# An antibody Fv against a SnoaL-like protein

The target is a SnoaL-like domain-containing protein from Actinomycetes, possibly represented here by one domain.

Target sequence: MTDDRAQDPVATARIAAAKAYVDALVSHRSGDVSLHPDCTRVEFGIKTGRNGPHIARSLARGPQFRLIHRISGFEAEVDGHTVTTRYFVHVHPKPLGLAAPVSETFVIDEDDRIRAIVARFGVPRRLRD

Starting Fv, VH and VL: VH: QVQLQESGPGLVKPSETLSLTCTVSGFSIMDYIFHWVRQAPGKGLEWLGVIASGYETYYNTPFTSRLTISVDTSKNQFSLKLSSVTAADTAVYYCARREGGYYRHWGQGTLVTVSS VL: EIVLTQSPDFQSVTPKEKVTITCRASQSYNGRVHWYQQKPDQSPKLLIKHAFVRMSGIPSRFSGSGSGTDFTLTINSLEAEDAATYYCQQRLYSSSTFGQGTKLEIK

Modelled complex:
Amino acid sequence: MTDDRAQDPVATARIAAAKAYVDALVSHRSGDVSLHPDCTRVEFGIKTGRNGPHIARSLARGPQFRLIHRISGFEAEVDGHTVTTRYFVHVHPKPLGLAAPVSETFVIDEDDRIRAIVARFGVPRRLRD
Amino acid sequence: QVQLQESGPGLVKPSETLSLTCTVSGFSIMDYIFHWVRQAPGKGLEWLGVIASGYETYYNTPFTSRLTISVDTSKNQFSLKLSSVTAADTAVYYCARREGGYYRHWGQGTLVTVSS
Amino acid sequence: EIVLTQSPDFQSVTPKEKVTITCRASQSYNGRVHWYQQKPDQSPKLLIKHAFVRMSGIPSRFSGSGSGTDFTLTINSLEAEDAATYYCQQRLYSSSTFGQGTKLEIK
């Protein structure tokens, strides 16, 4: 057994659901994300996604996500139905090398769909290697 | 109760376009992600493509030049069109709803035969 | 693209026997193979999600195991109603792929 996560299929599925959302911030492929129809998104205490279809469209076409060209440093923890993620979003213009830290929580339902998203992010800064 | 029902002509001539519709009841098609899967007689399941958010489509590579998946929100339906069909396209066609990566809800399937 | 290869293609079995069906993915995959049962003239039925998790209403004689690229569906003490074709399935992003199928028949 070389991968302990293979023995915890529920946690693996929940992390994968959250990771699909994070990857879609760059790919803009909203079909890769499994969103509950009633899913909500809150950013800094402000509701920015009122339901699943609204969030999907924002991922696919939202101008605010077009500023993101890469993610890095993805980490995740699972506690029951909640996935907590931490990563950096790298923002345009690329030559400036700016990235912002992101902390998000995702609530994942019994059918492995995202039910709620709460995000906080910091000020973009030059990320050191 | 979630229901999906395929419908369309059972017989299509070679070189013409196969056209099928999946009618969805119990929920809005804009709320979920839907796939088309087919099965040739005596053969396995073959994934064709997906429509997400009512407009994002992705097709299996062999079908990218011939397949179109579309939606009609007023009728709560989504459709498949496969152009330039041959006998190899004879199959039972299923529509299915995707949950978190798998399919719990399938239509009953409709057989389409491609023959002169 | 992921290719799923099942083994065996066909097996004739006696009731009460243990049956093992394998699914091998062409690329390493993190626990997301799903298993379906399809009886003649019926739509596929989801048995097991995420390699291990039996769906509600599925008899306890069905179980799944595996990791990486190698996955197994096991039927402990086969019953006559289990004669069917079995498929593994994997989703990669928005796309999906199925194994070629394993047909089980009762001797």

The site includes two loops, Arg29 to Pro37 and the charged run Glu110, Asp111, Asp112 and Arg113 leading into a strand, with helices nearby. Numbering is sequential along each chain. Binder residues carry VH or VL, and unlabelled residues belong to the target.

Every structure and effect on binding described here comes from computation, not experiment. Each mutant is made from, and compared with, the current lead, initially the starting Fv.

## VH CDR-H3 and the first CDR of each chain

VH p.Glu99Leu removes a glutamate that forms a salt bridge with Arg113, lies near Asp111 and hydrogen-bonds to Ser34 through its backbone. If tested, this mutant should come out far behind the current lead. No reliable pose emerges, but losing the salt bridge plausibly outweighs any relief from repulsion by Asp111.

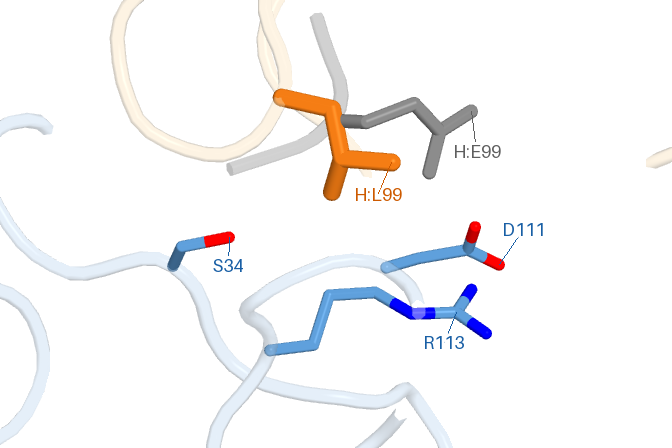
VH p.Glu99Leu, with the old side chain gray, the new one orange, and target Ser34, Asp111 and Arg113 blue. The close-ups each come from a single predicted structure, whose polar contacts are dashed; the description keeps to bonds found in a majority of the models.

VH p.Ile33Gln changes a side chain resting against Gly31. The model expects binding to fall sharply. It cannot place the mutant with confidence, so a preference for a compact, nonpolar group here is only an inference.

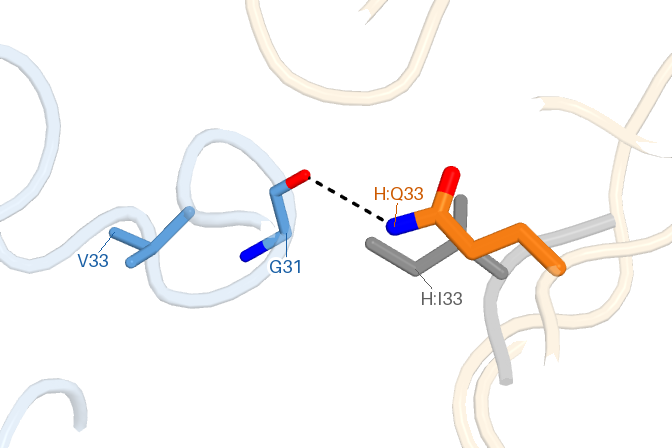
VH p.Ile33Gln beside Gly31 and Val33.

VH p.Glu99Leu again removes the partner of Arg113, now alongside VL p.Asn30Leu, at a position without steady contact. Predicted affinity is much worse. The pose is uncertain, and the VL edit evidently offers no rescue.

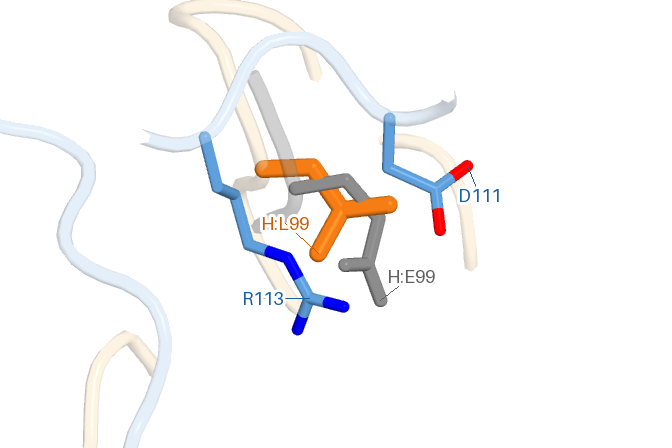
VH p.Glu99Leu near Asp111 and Arg113.

VH p.Tyr102Trp replaces a tyrosine that hydrogen-bonds to Asp112 and the Asp111 backbone. Incorporating it is predicted to reduce affinity greatly. No dependable structure results, but the larger ring, lacking a hydroxyl, probably cannot reproduce those bonds.

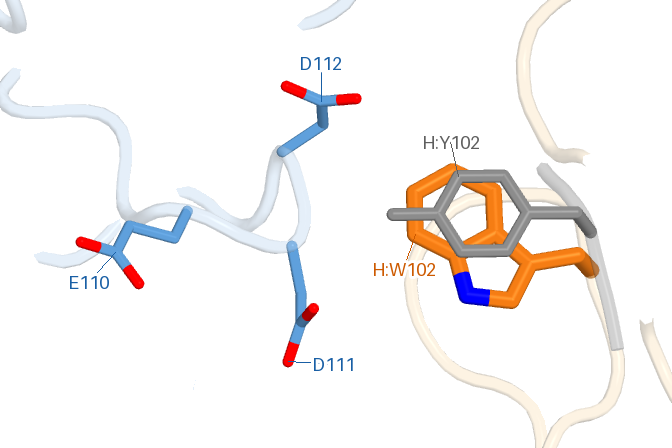
VH p.Tyr102Trp with Glu110, Asp111 and Asp112.

## VH CDR-H2 and its neighbouring loops

VH p.Asp31Ser alters a residue lying against Pro37, while VH p.Gly54Ser alters one with no steady partner. My prediction is that the pair strengthens binding, and it becomes the current lead. VH Ser31 still meets Pro37, and VH Ser54 hydrogen-bonds to Ser30 and, through its backbone, Arg61, although VH Tyr55 leaves Arg57. The new bonds may explain the gain, but neither edit is tried alone.

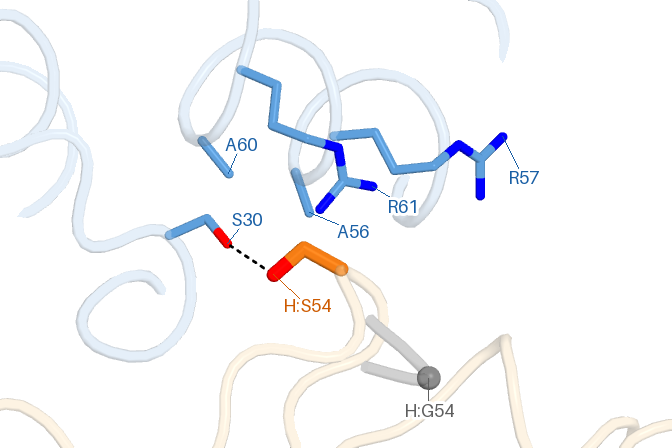
VH p.Gly54Ser near Ser30, Arg57 and Arg61, with the old binder overlaid on the new pose.

VH p.Ser53Thr, VH p.Arg98Gly and VH p.Gly100Gln come together. The old residues respectively touch Pro53, bond to the Gly31 and Val33 backbones, and bond backbone to backbone with Asp111. In a test, this mutant should trail the current lead badly. With no trustworthy pose, lost arginine bonds and crowding at VH position 100 both remain possible causes.

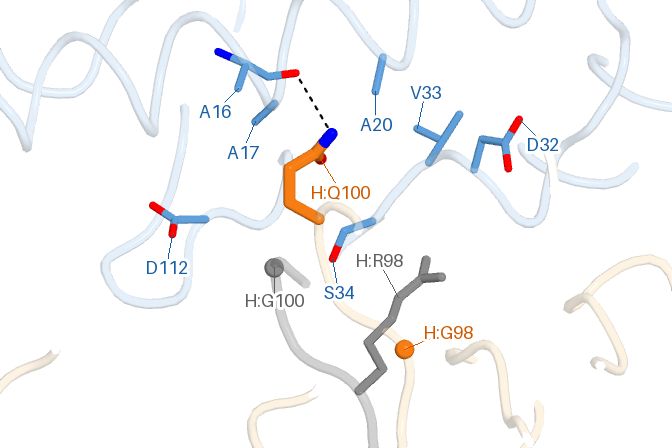
VH p.Gly100Gln and VH p.Arg98Gly near Asp32, Val33, Ser34 and Asp112.

VH p.Tyr102Lys, VH p.Arg104His and VL p.Tyr93His replace, respectively, a hydrogen-bond partner of Asp111 and Asp112, a salt-bridge partner of Asp111, and a ring against Asp32. The model expects a steep fall in binding and settles on no clear pose. The acidic patch may need precise geometry as well as positive charge.

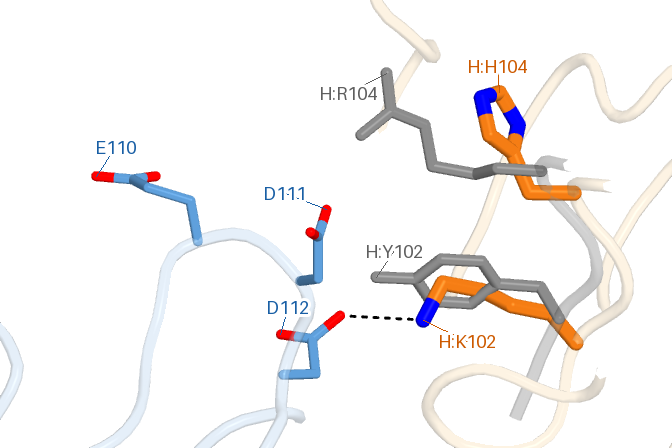
VH p.Tyr102Lys and VH p.Arg104His with Glu110, Asp111 and Asp112.

VH p.Ser53Met lengthens a side chain that touches only Pro53. Computed affinity improves, making this the current lead. The methionine reaches Leu35, Gly52, Pro53 and Ala56, so its flexible, nonpolar chain probably covers a hydrophobic patch that serine leaves exposed.

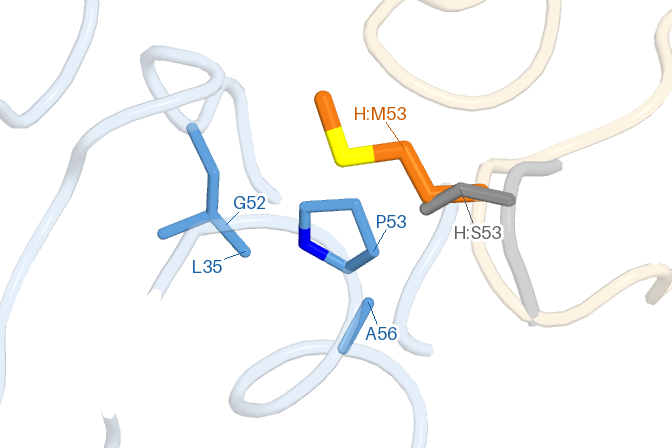
VH p.Ser53Met among Leu35, Gly52, Pro53 and Ala56.

## CDR-H1, CDR-H3 and CDR-L3 along the target loops

VH p.Ile33Trp, VH p.Glu99Asn and VL p.Ser94Glu are combined. The isoleucine grazes Gly31 and Val33, the glutamate pairs with Arg113, and the serine hydrogen-bonds to Gly31 and Asp32. Incorporating all three is expected to cut affinity severely. No convincing pose forms; added bulk, a lost salt bridge and an acid beside Asp32 could each contribute.

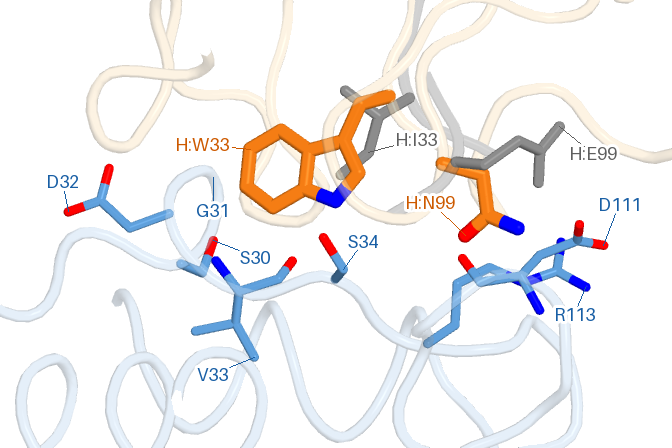
VH p.Glu99Asn and VH p.Ile33Trp, overlaid on the earlier pose, near Gly31, Val33, Asp111 and Arg113.

VH p.Ser31Leu changes a residue brushing Pro37 and Pro53, and VL p.Tyr93Arg replaces the ring against Asp32. My prediction is that binding stays about the same, so the current lead stands. The leucine settles against both prolines, while the arginine keeps contact with Asp32 but approaches Arg29. Better packing and charge repulsion may cancel.

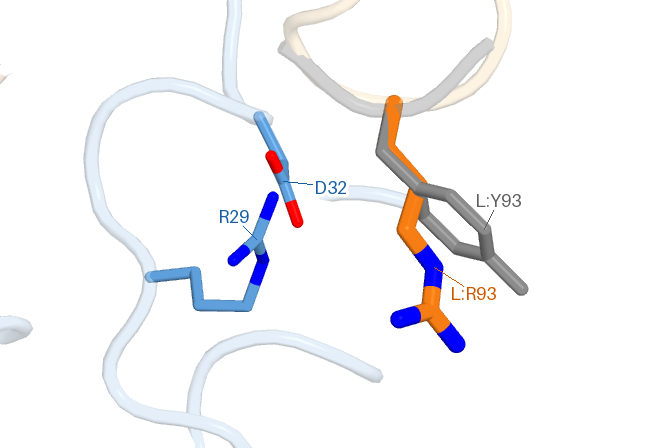
VL p.Tyr93Arg beside Arg29 and Asp32.

VH p.Ser31Met alters the same light proline contact, and VH p.Arg98His replaces an arginine bonded to Ser34 and the Gly31 and Val33 backbones. If tested, the pair should finish far behind the current lead. The methionine meets both prolines, but the histidine only skims Ser34, and neighbouring contacts with Asp111 and Asp112 loosen. Histidine's shorter reach is the likelier cause, though it is not isolated.

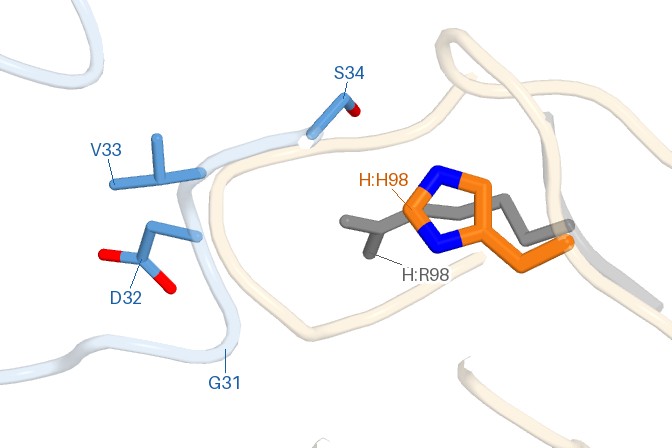
VH p.Arg98His with Gly31, Asp32, Val33 and Ser34.

VH p.Gly100Ser adds a side chain where the binder's backbone bonds to that of Asp111. The model expects binding to drop markedly. The serine engages Asp112 instead, VH Arg98 loses its bonds to Val33 and Ser34, and VH Tyr102 loses its packing against Asp111. Even a small side chain seems to displace this closely fitted loop.

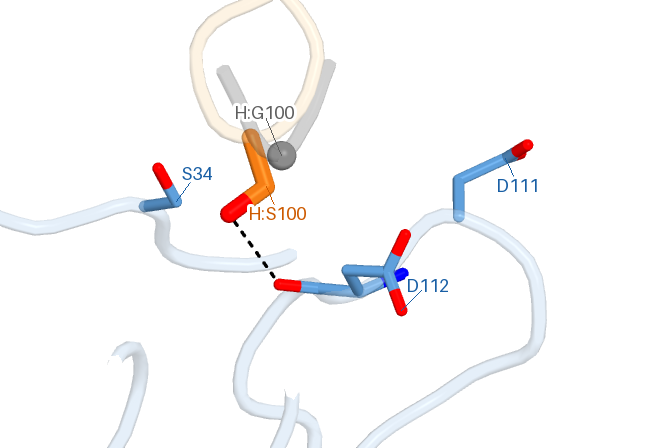
VH p.Gly100Ser near Ser34, Asp111 and Asp112.

## The VL face and the edge of CDR-H2

VL p.Lys49Arg, VL p.His50Asn and VL p.Phe52Ser change a framework lysine bonded to Glu110 and Asp112, a histidine contacting Ala13 and Asp112, and a ring against Pro9. Predicted affinity is roughly maintained, and the edits are not kept. The arginine forms a salt bridge with Asp111, the asparagine bonds to Asp111 and the Glu110 backbone, and the serine finds no steady partner. The new polar contacts may offset those lost.

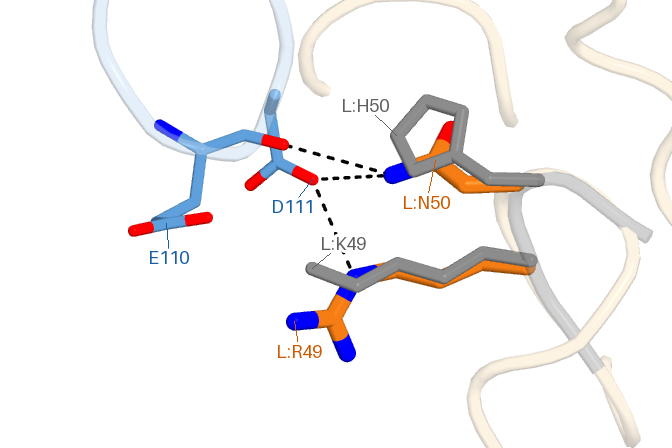
VL p.His50Asn and VL p.Lys49Arg near Glu110 and Asp111, with the old binder overlaid on the new pose.

VL p.Asn30Trp and VL p.Arg32Tyr replace residues that graze Thr12 and Pro9, respectively, while VL p.Ser94Asn changes the serine bonded to Gly31 and Asp32. Incorporating them is predicted to reduce affinity. The tryptophan meets Ile15, Ala16 and Lys19, and the tyrosine meets Ala6, Pro9 and Thr12. However, the asparagine lacks the bond to Gly31, VH Glu56 loses one to Ser30, and packing around Asp111 thins. These central losses may outweigh the peripheral gains.

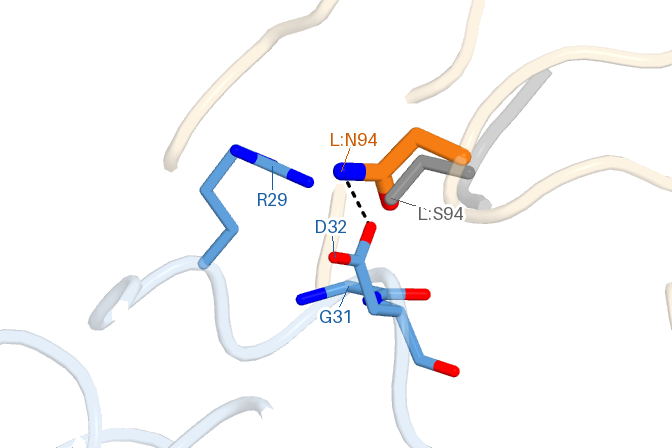
VL p.Ser94Asn with Arg29, Gly31 and Asp32.

VH p.Glu56Asp shortens an acid that hydrogen-bonds to the side chain and backbone of Ser30. I expect binding to be essentially unchanged, and the current lead stays. The aspartate forms a salt bridge with Arg61 instead, apparently an even trade.

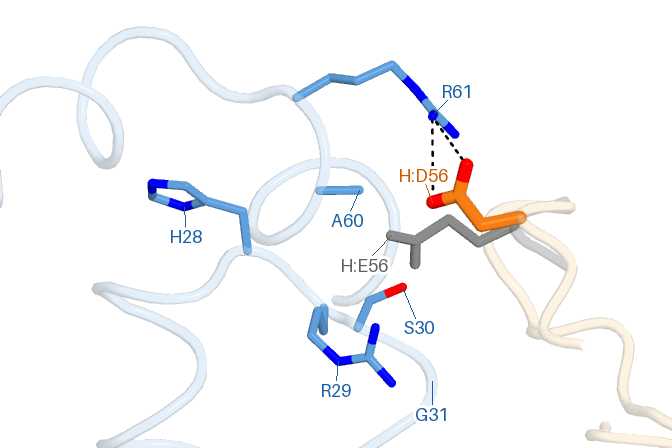
VH p.Glu56Asp near Arg29, Ser30, Ala60 and Arg61.

VL p.Ser94Leu removes the hydroxyl from the serine that bonds to Gly31 and Asp32. If tested, it should land far behind the current lead. The leucine lies against Arg29, Gly31 and Asp32, but only the hydrogen bond from its own backbone survives. Nonpolar contact seems a poor substitute at this polar spot.

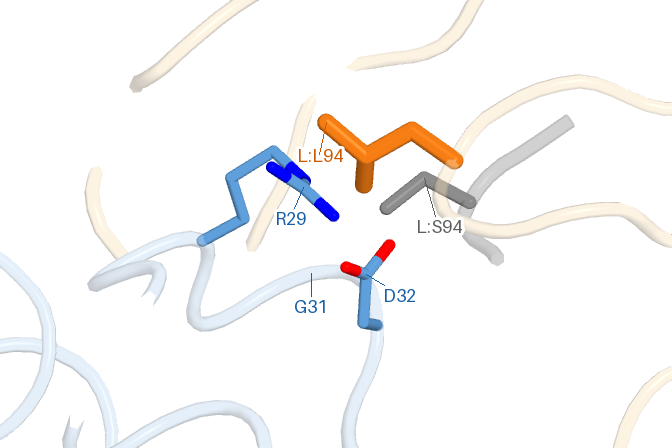
VL p.Ser94Leu beside Arg29, Gly31 and Asp32.

VL p.Gly31Val, VL p.Arg91Met and VL p.Tyr93Lys replace a glycine without steady contact, an arginine bonded to the Asp32 backbone, and the ring against Asp32. The model expects binding to rise, and this mutant becomes the current lead. Neither valine nor methionine holds a steady contact, while the lysine's backbone bonds to Arg29. VH Glu56, VH Tyr58 and VL Arg32 gain contacts with Arg29, Gly31 and Ala13, respectively, whereas VH Arg98 and VL Ser94 lose some hydrogen bonds. These mixed changes do not clearly explain the gain.

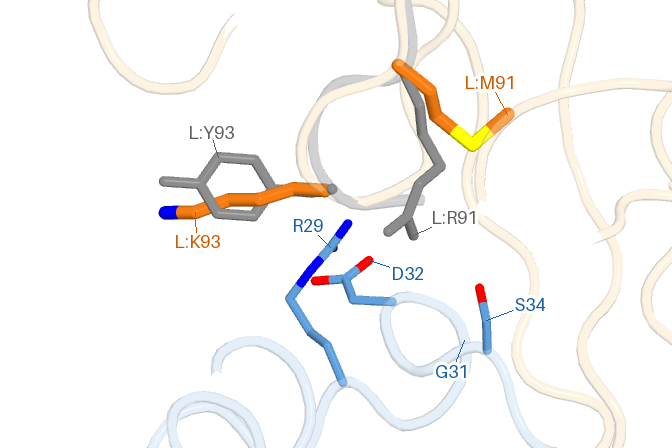
VL p.Tyr93Lys and VL p.Arg91Met near Arg29, Gly31, Asp32 and Ser34.

## The whole interface

The best design carries VH p.Asp31Ser, VH p.Ser53Met, VH p.Gly54Ser, VL p.Gly31Val, VL p.Arg91Met and VL p.Tyr93Lys. It is predicted to bind far better than the starting Fv, with a confidently modelled interface.

Final Fv: VH: QVQLQESGPGLVKPSETLSLTCTVSGFSIMSYIFHWVRQAPGKGLEWLGVIAMSYETYYNTPFTSRLTISVDTSKNQFSLKLSSVTAADTAVYYCARREGGYYRHWGQGTLVTVSS VL: EIVLTQSPDFQSVTPKEKVTITCRASQSYNVRVHWYQQKPDQSPKLLIKHAFVRMSGIPSRFSGSGSGTDFTLTINSLEAEDAATYYCQQMLKSSSTFGQGTKLEIK

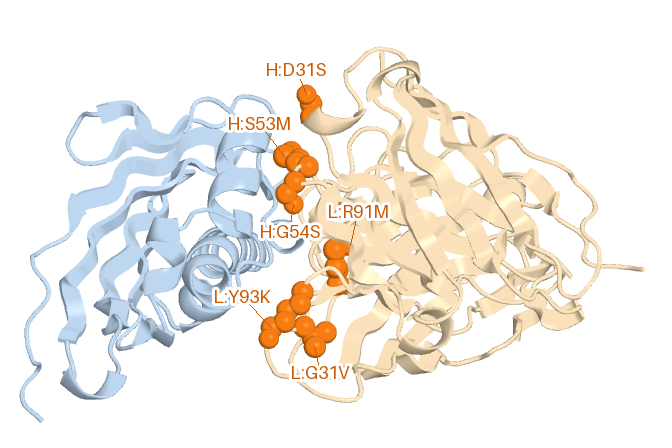
The final complex, with the target pale blue, the binder pale orange, and side chains that differ from the start as orange spheres.

Against Asp111 to Arg113, the predictions favor an intact CDR-H3: VH Glu99 for its salt bridge, VH Gly100 for a close backbone approach, and VH Tyr102 for hydrogen bonds. VH Arg104 supplies a complementary charge, though it is never edited alone.

Along Gly31 and Asp32, they favor small, polar VL Ser94, isoleucine over glutamine at VH position 33, and probably the long reach of VH Arg98. In CDR-H2, they favor flexible, hydrophobic VH Met53 against Leu35 and Pro53 and, less certainly, the hydroxyl of VH Ser54 near Ser30.

VH positions 31 and 56 and VL positions 49, 50, 52 and 93 appear more tolerant. The predictions argue against adding a side chain at VH position 100, enlarging VL Ser94, or trading central hydrogen bonds and salt bridges for nonpolar bulk.